The site on this zinc-dependent peptidase from Thermodesulfobacteriota posed a problem of mixed chemistry. Histidines and glutamates lay near a largely hydrophobic strand, with aromatic and acidic loops around them, so a binder had to cover nonpolar surface without leaving buried polar groups unpaired.

Target sequence: MFKAVSLVPLGSVRQDVIDAIAGGIYENLQLEVFFEEPASLPQEFFDPARGQFKADDLVTYFQQNIETRSRLKLGICEADLYAWDLNFVFGISILKQGTALLSYKRLDNKFYNLPPNDRLLYERAQKEALHELGHAIGLDHCEAPCVMHYSNSVMEVDVKPAKFCPECWRRLNLLLGRNLH

Starting minibinder, 71 residues: MLTLIIISSNGRFRFEAEYEDGKLKAKLFISKDGKGTLKPEREKELELTEEEKEKVYKVISAIRDELFKLK

This is the structural model for those sequences.
Amino acid sequence: MFKAVSLVPLGSVRQDVIDAIAGGIYENLQLEVFFEEPASLPQEFFDPARGQFKADDLVTYFQQNIETRSRLKLGICEADLYAWDLNFVFGISILKQGTALLSYKRLDNKFYNLPPNDRLLYERAQKEALHELGHAIGLDHCEAPCVMHYSNSVMEVDVKPAKFCPECWRRLNLLLGRNLH
Amino acid sequence: MLTLIIISSNGRFRFEAEYEDGKLKAKLFISKDGKGTLKPEREKELELTEEEKEKVYKVISAIRDELFKLK
Repeated sequence: MFKAVSLVPLGSVRQDVIDAIAGGIYENLQLEVFFEEPASLPQEFFDPARGQFKADDLVTYFQQNIETRSRLKLGICEADLYAWDLNFVFGISILKQGTALLSYKRLDNKFYNLPPNDRLLYERAQKEALHELGHAIGLDHCEAPCVMHYSNSVMEVDVKPAKFCPECWRRLNLLLGRNLH
Repeated sequence: MLTLIIISSNGRFRFEAEYEDGKLKAKLFISKDGKGTLKPEREKELELTEEEKEKVYKVISAIRDELFKLK
């Protein structure tokens, strides 16, 4: 049963993005947040031809090697991620096992050569964090308007709500052992 | 039986592994058209290398050990 979230910066990470994510977790998951010490990104998972870290290797490494105050933990990086043979992922989780990570590289307007917009970055990062933590707690993808809806582009992140739909919220609370409305 | 499910936020990648009686069975679900893993376009039983099997077994074992600590 998870009672808090441990946030772990992986590599060089903007503190304002971490703070925004913590706020979103408190507001929308109603869990306490532990700010953990930063950890390195293991370079053995970096693919220089892509300029990306392999997320499926990184998330298993994170589960096994990074001890945190809560079993429910979210790794946060600016480095770009891919999984298997896909071009990229925003994040990845080990379902129901309390382990997830995200990258905000492709949530940042800078990636698209657009004017900086920190408010938009915070909103996007909050949605992605809630999505990954939902998976780590045990939720699957949702087809309703819901933060658990899958997103294939930053525009798809923008159109989904920063909230769990009523059914996903109910299931989330069952998984957390909570009786919330 | 012990299970490991790794899932990406874009719904295009899902890896499932089951470990039972000393045998590891793995499945990979990939969608390249962006429709997500809820209705996978492609499912295949994955032949893992010995190195890949060892990585999967280590993660499954770590999860099992954490569950014992919660007792």

All structures and outcomes here were computed, so stronger and weaker describe the predicted interface and were never checked by experiment.

At the start, the binder's first strand paired with the target backbone at G91, S93 and L95. The following loop reached target H131 and H141, while the binder's second helix lay against target T60 and Q64.

Variant 1 carried F68Q, in the second helix, where the phenylalanine had no consistent contact with the target. The modelled interaction was essentially unchanged. The glutamine found no partner either, and the starting design remained the current lead.

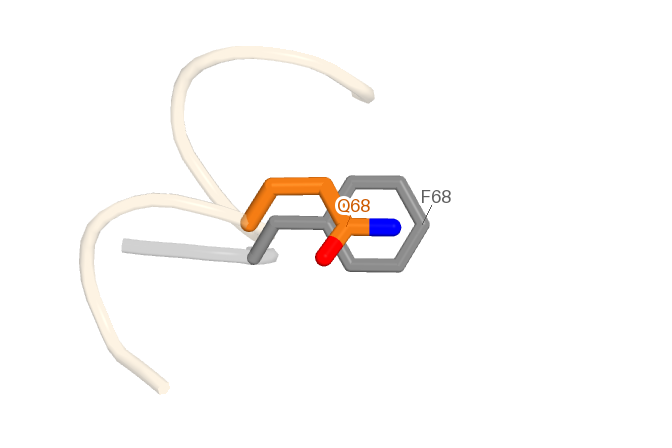
F68Q, with the old side chain in gray and the new in orange; target residues, blue in the close-ups, are too distant to appear here. Here and below, any dashes link polar atoms that lie close in one sampled model; some don't hold up in repeat predictions, and the text doesn't count them.

Variant 2 combined V56P/S61N/F68Q at three second-helix positions that had made no lasting target contact. The modelled interaction became much stronger, and this became the current lead. The binder shifted, and its Q68 now hydrogen-bonded to target K54, D56 and the W84 backbone while resting against W84. Binder N61 only grazed target T60, and P56 had no steady partner. Since F68Q alone had done little, the other mutations may have repositioned the helix so that the amide could reach polar groups, but no single mutation could be credited.

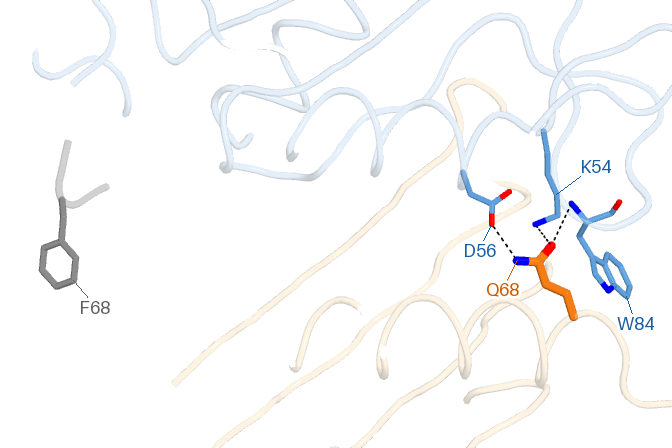
F68Q with target K54, D56 and W84, the old binder superimposed on the new pose.

Variant 3 was N10S/R14N/K35Y. Binder loop residue N10 had rested against target N152, R14 in the second strand had formed a salt bridge with target D140, and loop residue K35 had brushed target Y150. The predicted interaction weakened sharply, and the binder could not be placed reliably. Losing the salt bridge was a plausible cause, although the three effects could not be separated.

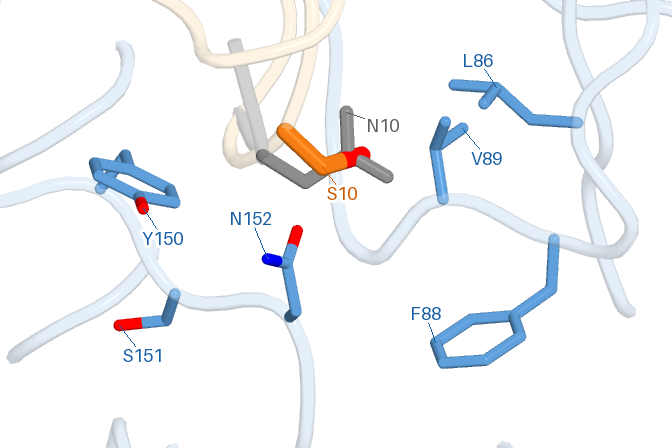
N10S among target L86, F88, V89, Y150, S151 and N152.

Variant 4, L4A, shortened a first-strand leucine that lightly touched target Q63, I94 and Q97. The result was a much weaker modelled interaction. Alanine kept only a glancing contact with I94, and the hydrogen bond from the binder's T3 backbone to target Q97 disappeared. The leucine probably filled space that steadied this end of the strand.

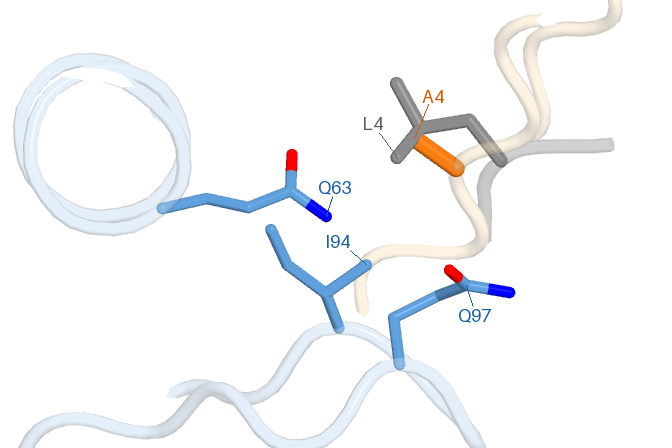
L4A beside target Q63, I94 and Q97.

In variant 5, N10V replaced the loop asparagine lying against target N152. The modelled interaction was far weaker, with no dependable binding geometry. A branched, nonpolar valine may have suited neither the loop's turn nor its polar neighbour. This also raised the possibility that N10S had contributed to the loss in variant 3.

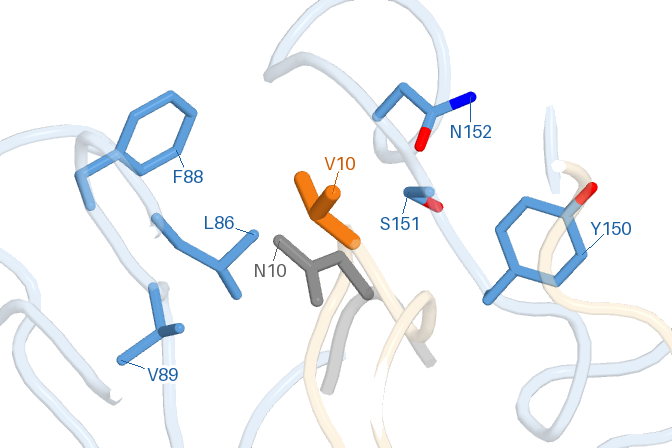
N10V with target L86, F88, V89 and Y150 through N152.

Variant 6 introduced I7Y in the first strand, where isoleucine paired backbones with target S93 and lay against target H135 and H141. Predicted binding weakened greatly, and no trustworthy complex emerged. The tyrosine ring was probably too large to fit beside the histidines while the strands stayed paired.

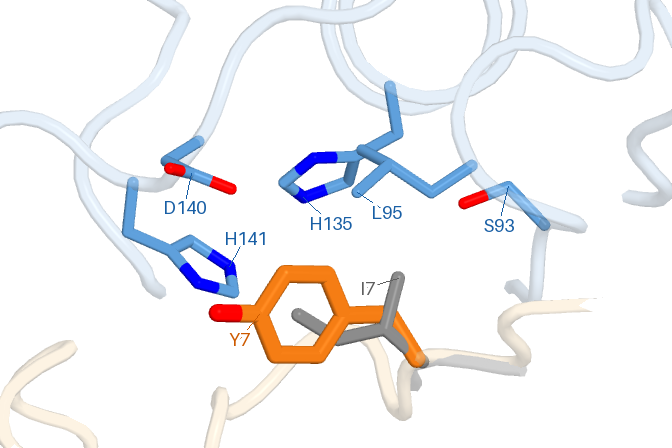
I7Y near target S93, L95, H135, D140 and H141.

Variant 7 carried I7S/S9L/Q68M. Binder I7 had engaged target S93, H135 and H141, loop residue S9 had hydrogen-bonded to target F90, G91, H131 and H141, and Q68 had bonded to target K54, D56 and W84. The modelled interaction got weaker. In a shifted pose, binder S7 bonded to target E128 and E132, L9 lay on target L86, and M68 touched target W84 and D85 without hydrogen bonds. Backbone pairing at binder positions 5, 7 and 9 was lost, and binder T3 now paired with target L95. The strand seemed to have slipped in register, with new contacts that did not repay those lost.

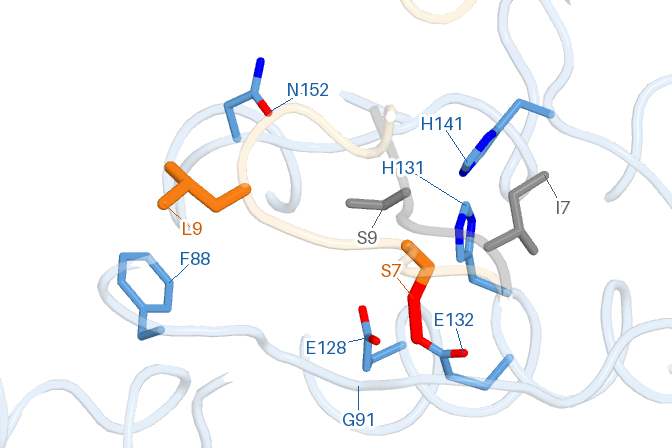
S9L and I7S with target G91, E128, H131, E132 and H141, the old binder superimposed on the new pose.

Variant 8, D65R, reversed the charge of a second-helix aspartate that skimmed target K54. The modelled interaction grew stronger, and the mutation was carried into the current lead. Binder R65 formed a salt bridge with target D57, and binder S9 regained a hydrogen bond to target E128 that the starting design had made. A long, positive side chain likely suited this acidic stretch of target helix.

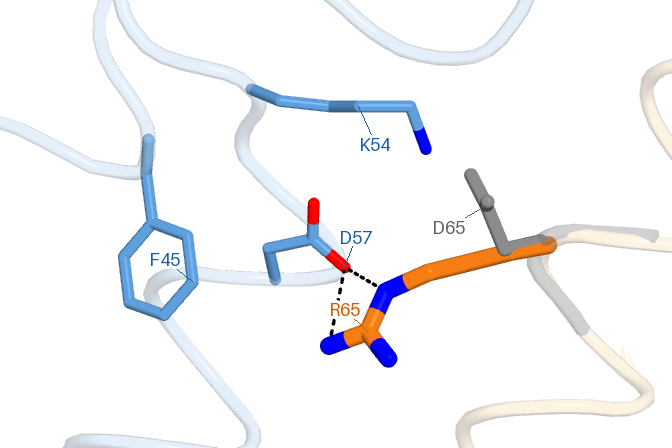
D65R with target F45, K54 and D57.

Variant 9, R42E, reversed the charge of a fourth-strand arginine in marginal contact with target W84. A much weaker modelled interaction followed. The glutamate had no stable partner, and binder R64 lost its salt bridge to target D56. Added negative charge may have been unwelcome facing a surface bearing target D56 and D85, since the slight original contact hardly explained so large a loss.

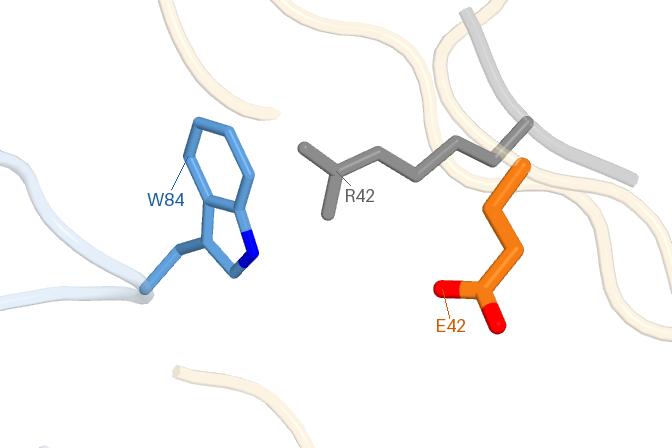
R42E beside target W84.

Variant 10 made the mutation I6A, at a first-strand isoleucine that sat against target I92. The computed interaction became far weaker, and the binder's position was left uncertain. Alanine presumably offered too little hydrophobic surface, and it also favors strand geometry less than isoleucine does.

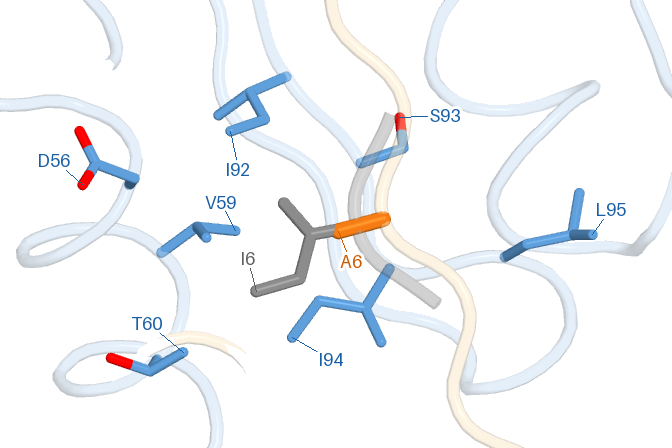
I6A with target D56, V59, T60 and I92 through L95.

Variant 11 was S9H. This loop serine hydrogen-bonded to target G91 and E128 and, through its backbone, to target H131 and H141. The modelled interaction weakened steeply, leaving no credible pose. An imidazole probably could not fit where the small hydroxyl had sat, consistent with leucine having left this spot in variant 7.

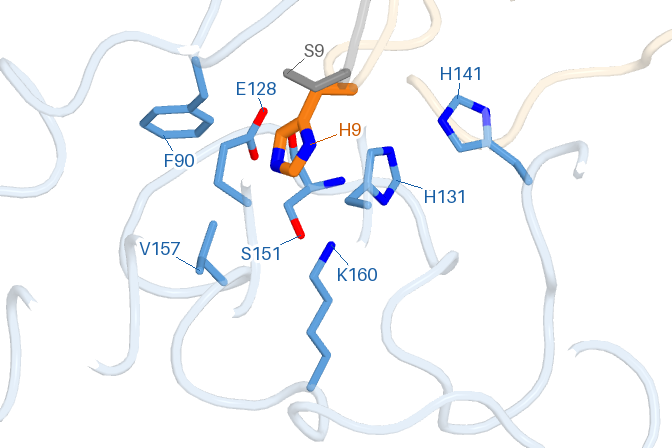
S9H among target F90, E128, H131, H141 and S151.

In variant 12, E52Q neutralized a first-helix glutamate that had no persistent target contact. The predicted interaction strengthened, making this the current lead. The glutamine made no steady contact either, so the contacts did not explain the gain. Reduced negative charge was one possibility, in keeping with D65R and R42E.

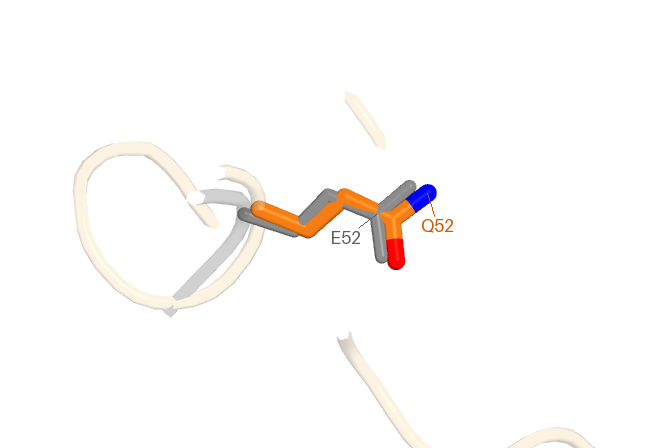
E52Q, with no target residue near enough to draw.

Variant 13 combined I7V/E54K/K55N. Binder I7 touched target S93, H135 and H141, whereas binder E54, in the first helix, and K55, in the next loop, had no regular partners. The modelled interaction held about level, and the current lead was kept. Valine preserved the backbone pairing with S93 and the contact with H135, though not H141. A smaller branched side chain thus appeared tolerable, at least alongside the other two mutations, which added no contacts.

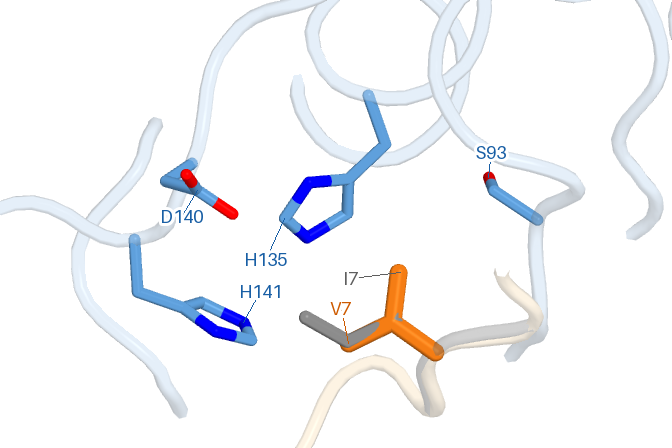
I7V with target S93, H135, D140 and H141.

Variant 14 carried L4Y/I7V/L48F. Binder L4 had rested on target I94 and I7 on target S93, H135 and H141, while loop residue L48 had no sustained contact. The modelled interaction came out much weaker. The tyrosine spread across target T60, Q63, I94 and Q97 and hydrogen-bonded to Q63, the valine behaved as before, and the phenylalanine found no partner. Elsewhere, binder K32 lost its salt bridge to target D85, and binder Q68 its bond to the target W84 backbone. Gains around the tyrosine may have been outweighed by these losses.

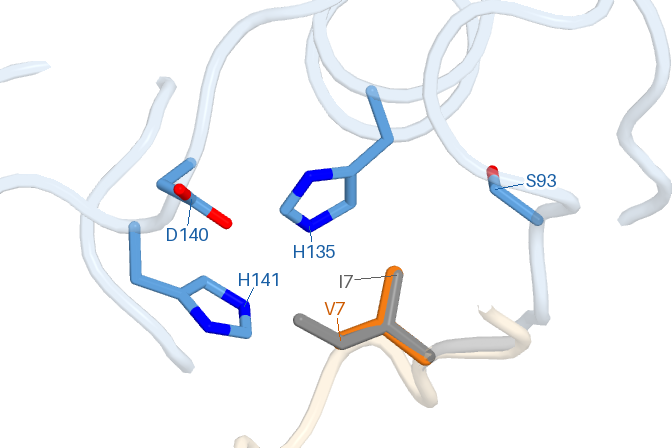
I7V in variant 14, beside target S93, H135, D140 and H141.

Variant 15 isolated L48F, at the loop leucine without a target partner. On its own it made the modelled interaction weaker. The phenylalanine again stayed out of the interface, yet binder K32 lost its hold on target W84 and D85. The larger ring may have disturbed the binder's own packing, which could account for part of the loss in variant 14.

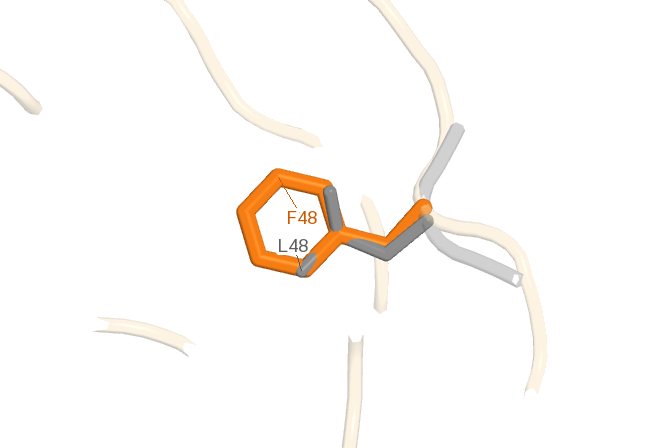
L48F, with no target residue within drawing distance.

Variant 16 was L4Y/I7V/K55N, changing the leucine on target I94, the isoleucine by target H135 and H141, and a loop lysine outside the interface. The predicted interaction weakened. Binder Y4 and V7 repeated their contacts from variant 14, but binder Y57 left target Q64, and binder K32 and Q68 each lost an interaction with target W84. Because I7V and K55N had been tolerated in variant 13, suspicion fell on the tyrosine's bulk, although L4Y was never tested alone.

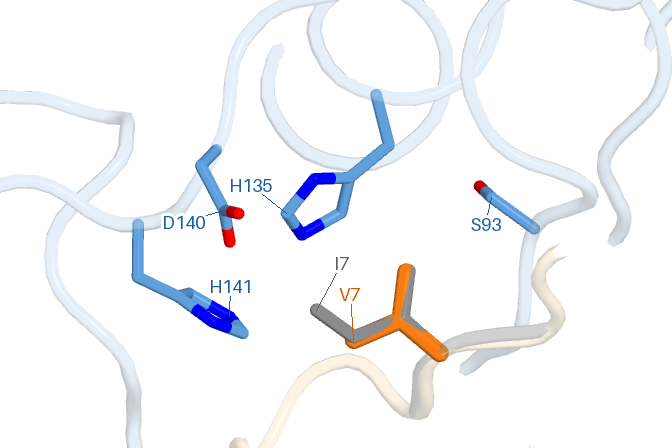
I7V in variant 16, near target S93, H135, D140 and H141.

The best design overall was variant 12, carrying E52Q/V56P/S61N/D65R/F68Q, with a modelled interaction much stronger than that of the start.

Final sequence: MLTLIIISSNGRFRFEAEYEDGKLKAKLFISKDGKGTLKPEREKELELTEEQKEKPYKVINAIRRELQKLK

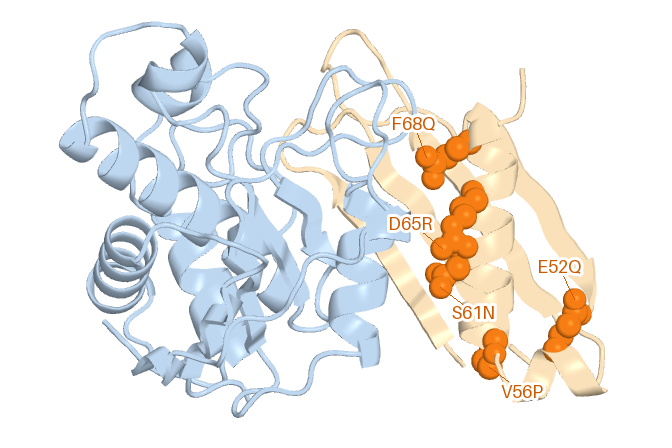
The final complex, with the target in pale blue, the binder in pale orange and side chains that differ from the start as orange spheres.

The predictions favored a binder strand paired with target G91, S93 and L95 and carrying medium-sized aliphatic side chains: leucine at position 4 against target I94, isoleucine at 6 against target I92, and isoleucine or perhaps valine at 7 beside target H135. In the adjoining loop they favored a small serine at 9, near target E128, and asparagine at 10, by target N152. Binder F13 on target W84 and I92, and the salt bridges from binder R14 and K32 to target D140 and D85, also featured, though none of these residues was mutated alone.

Along the second helix, the models preferred arginine at 65 facing target D57 and, in the company of binder P56 and N61, glutamine at 68 bonding to target K54, D56 and W84. They disfavored alanine at binder positions 4 or 6, bulky rings at 7, 9, 48 and probably 4, valine at 10, and glutamate at 42, and they preferred a neutral amide to an acid at 52.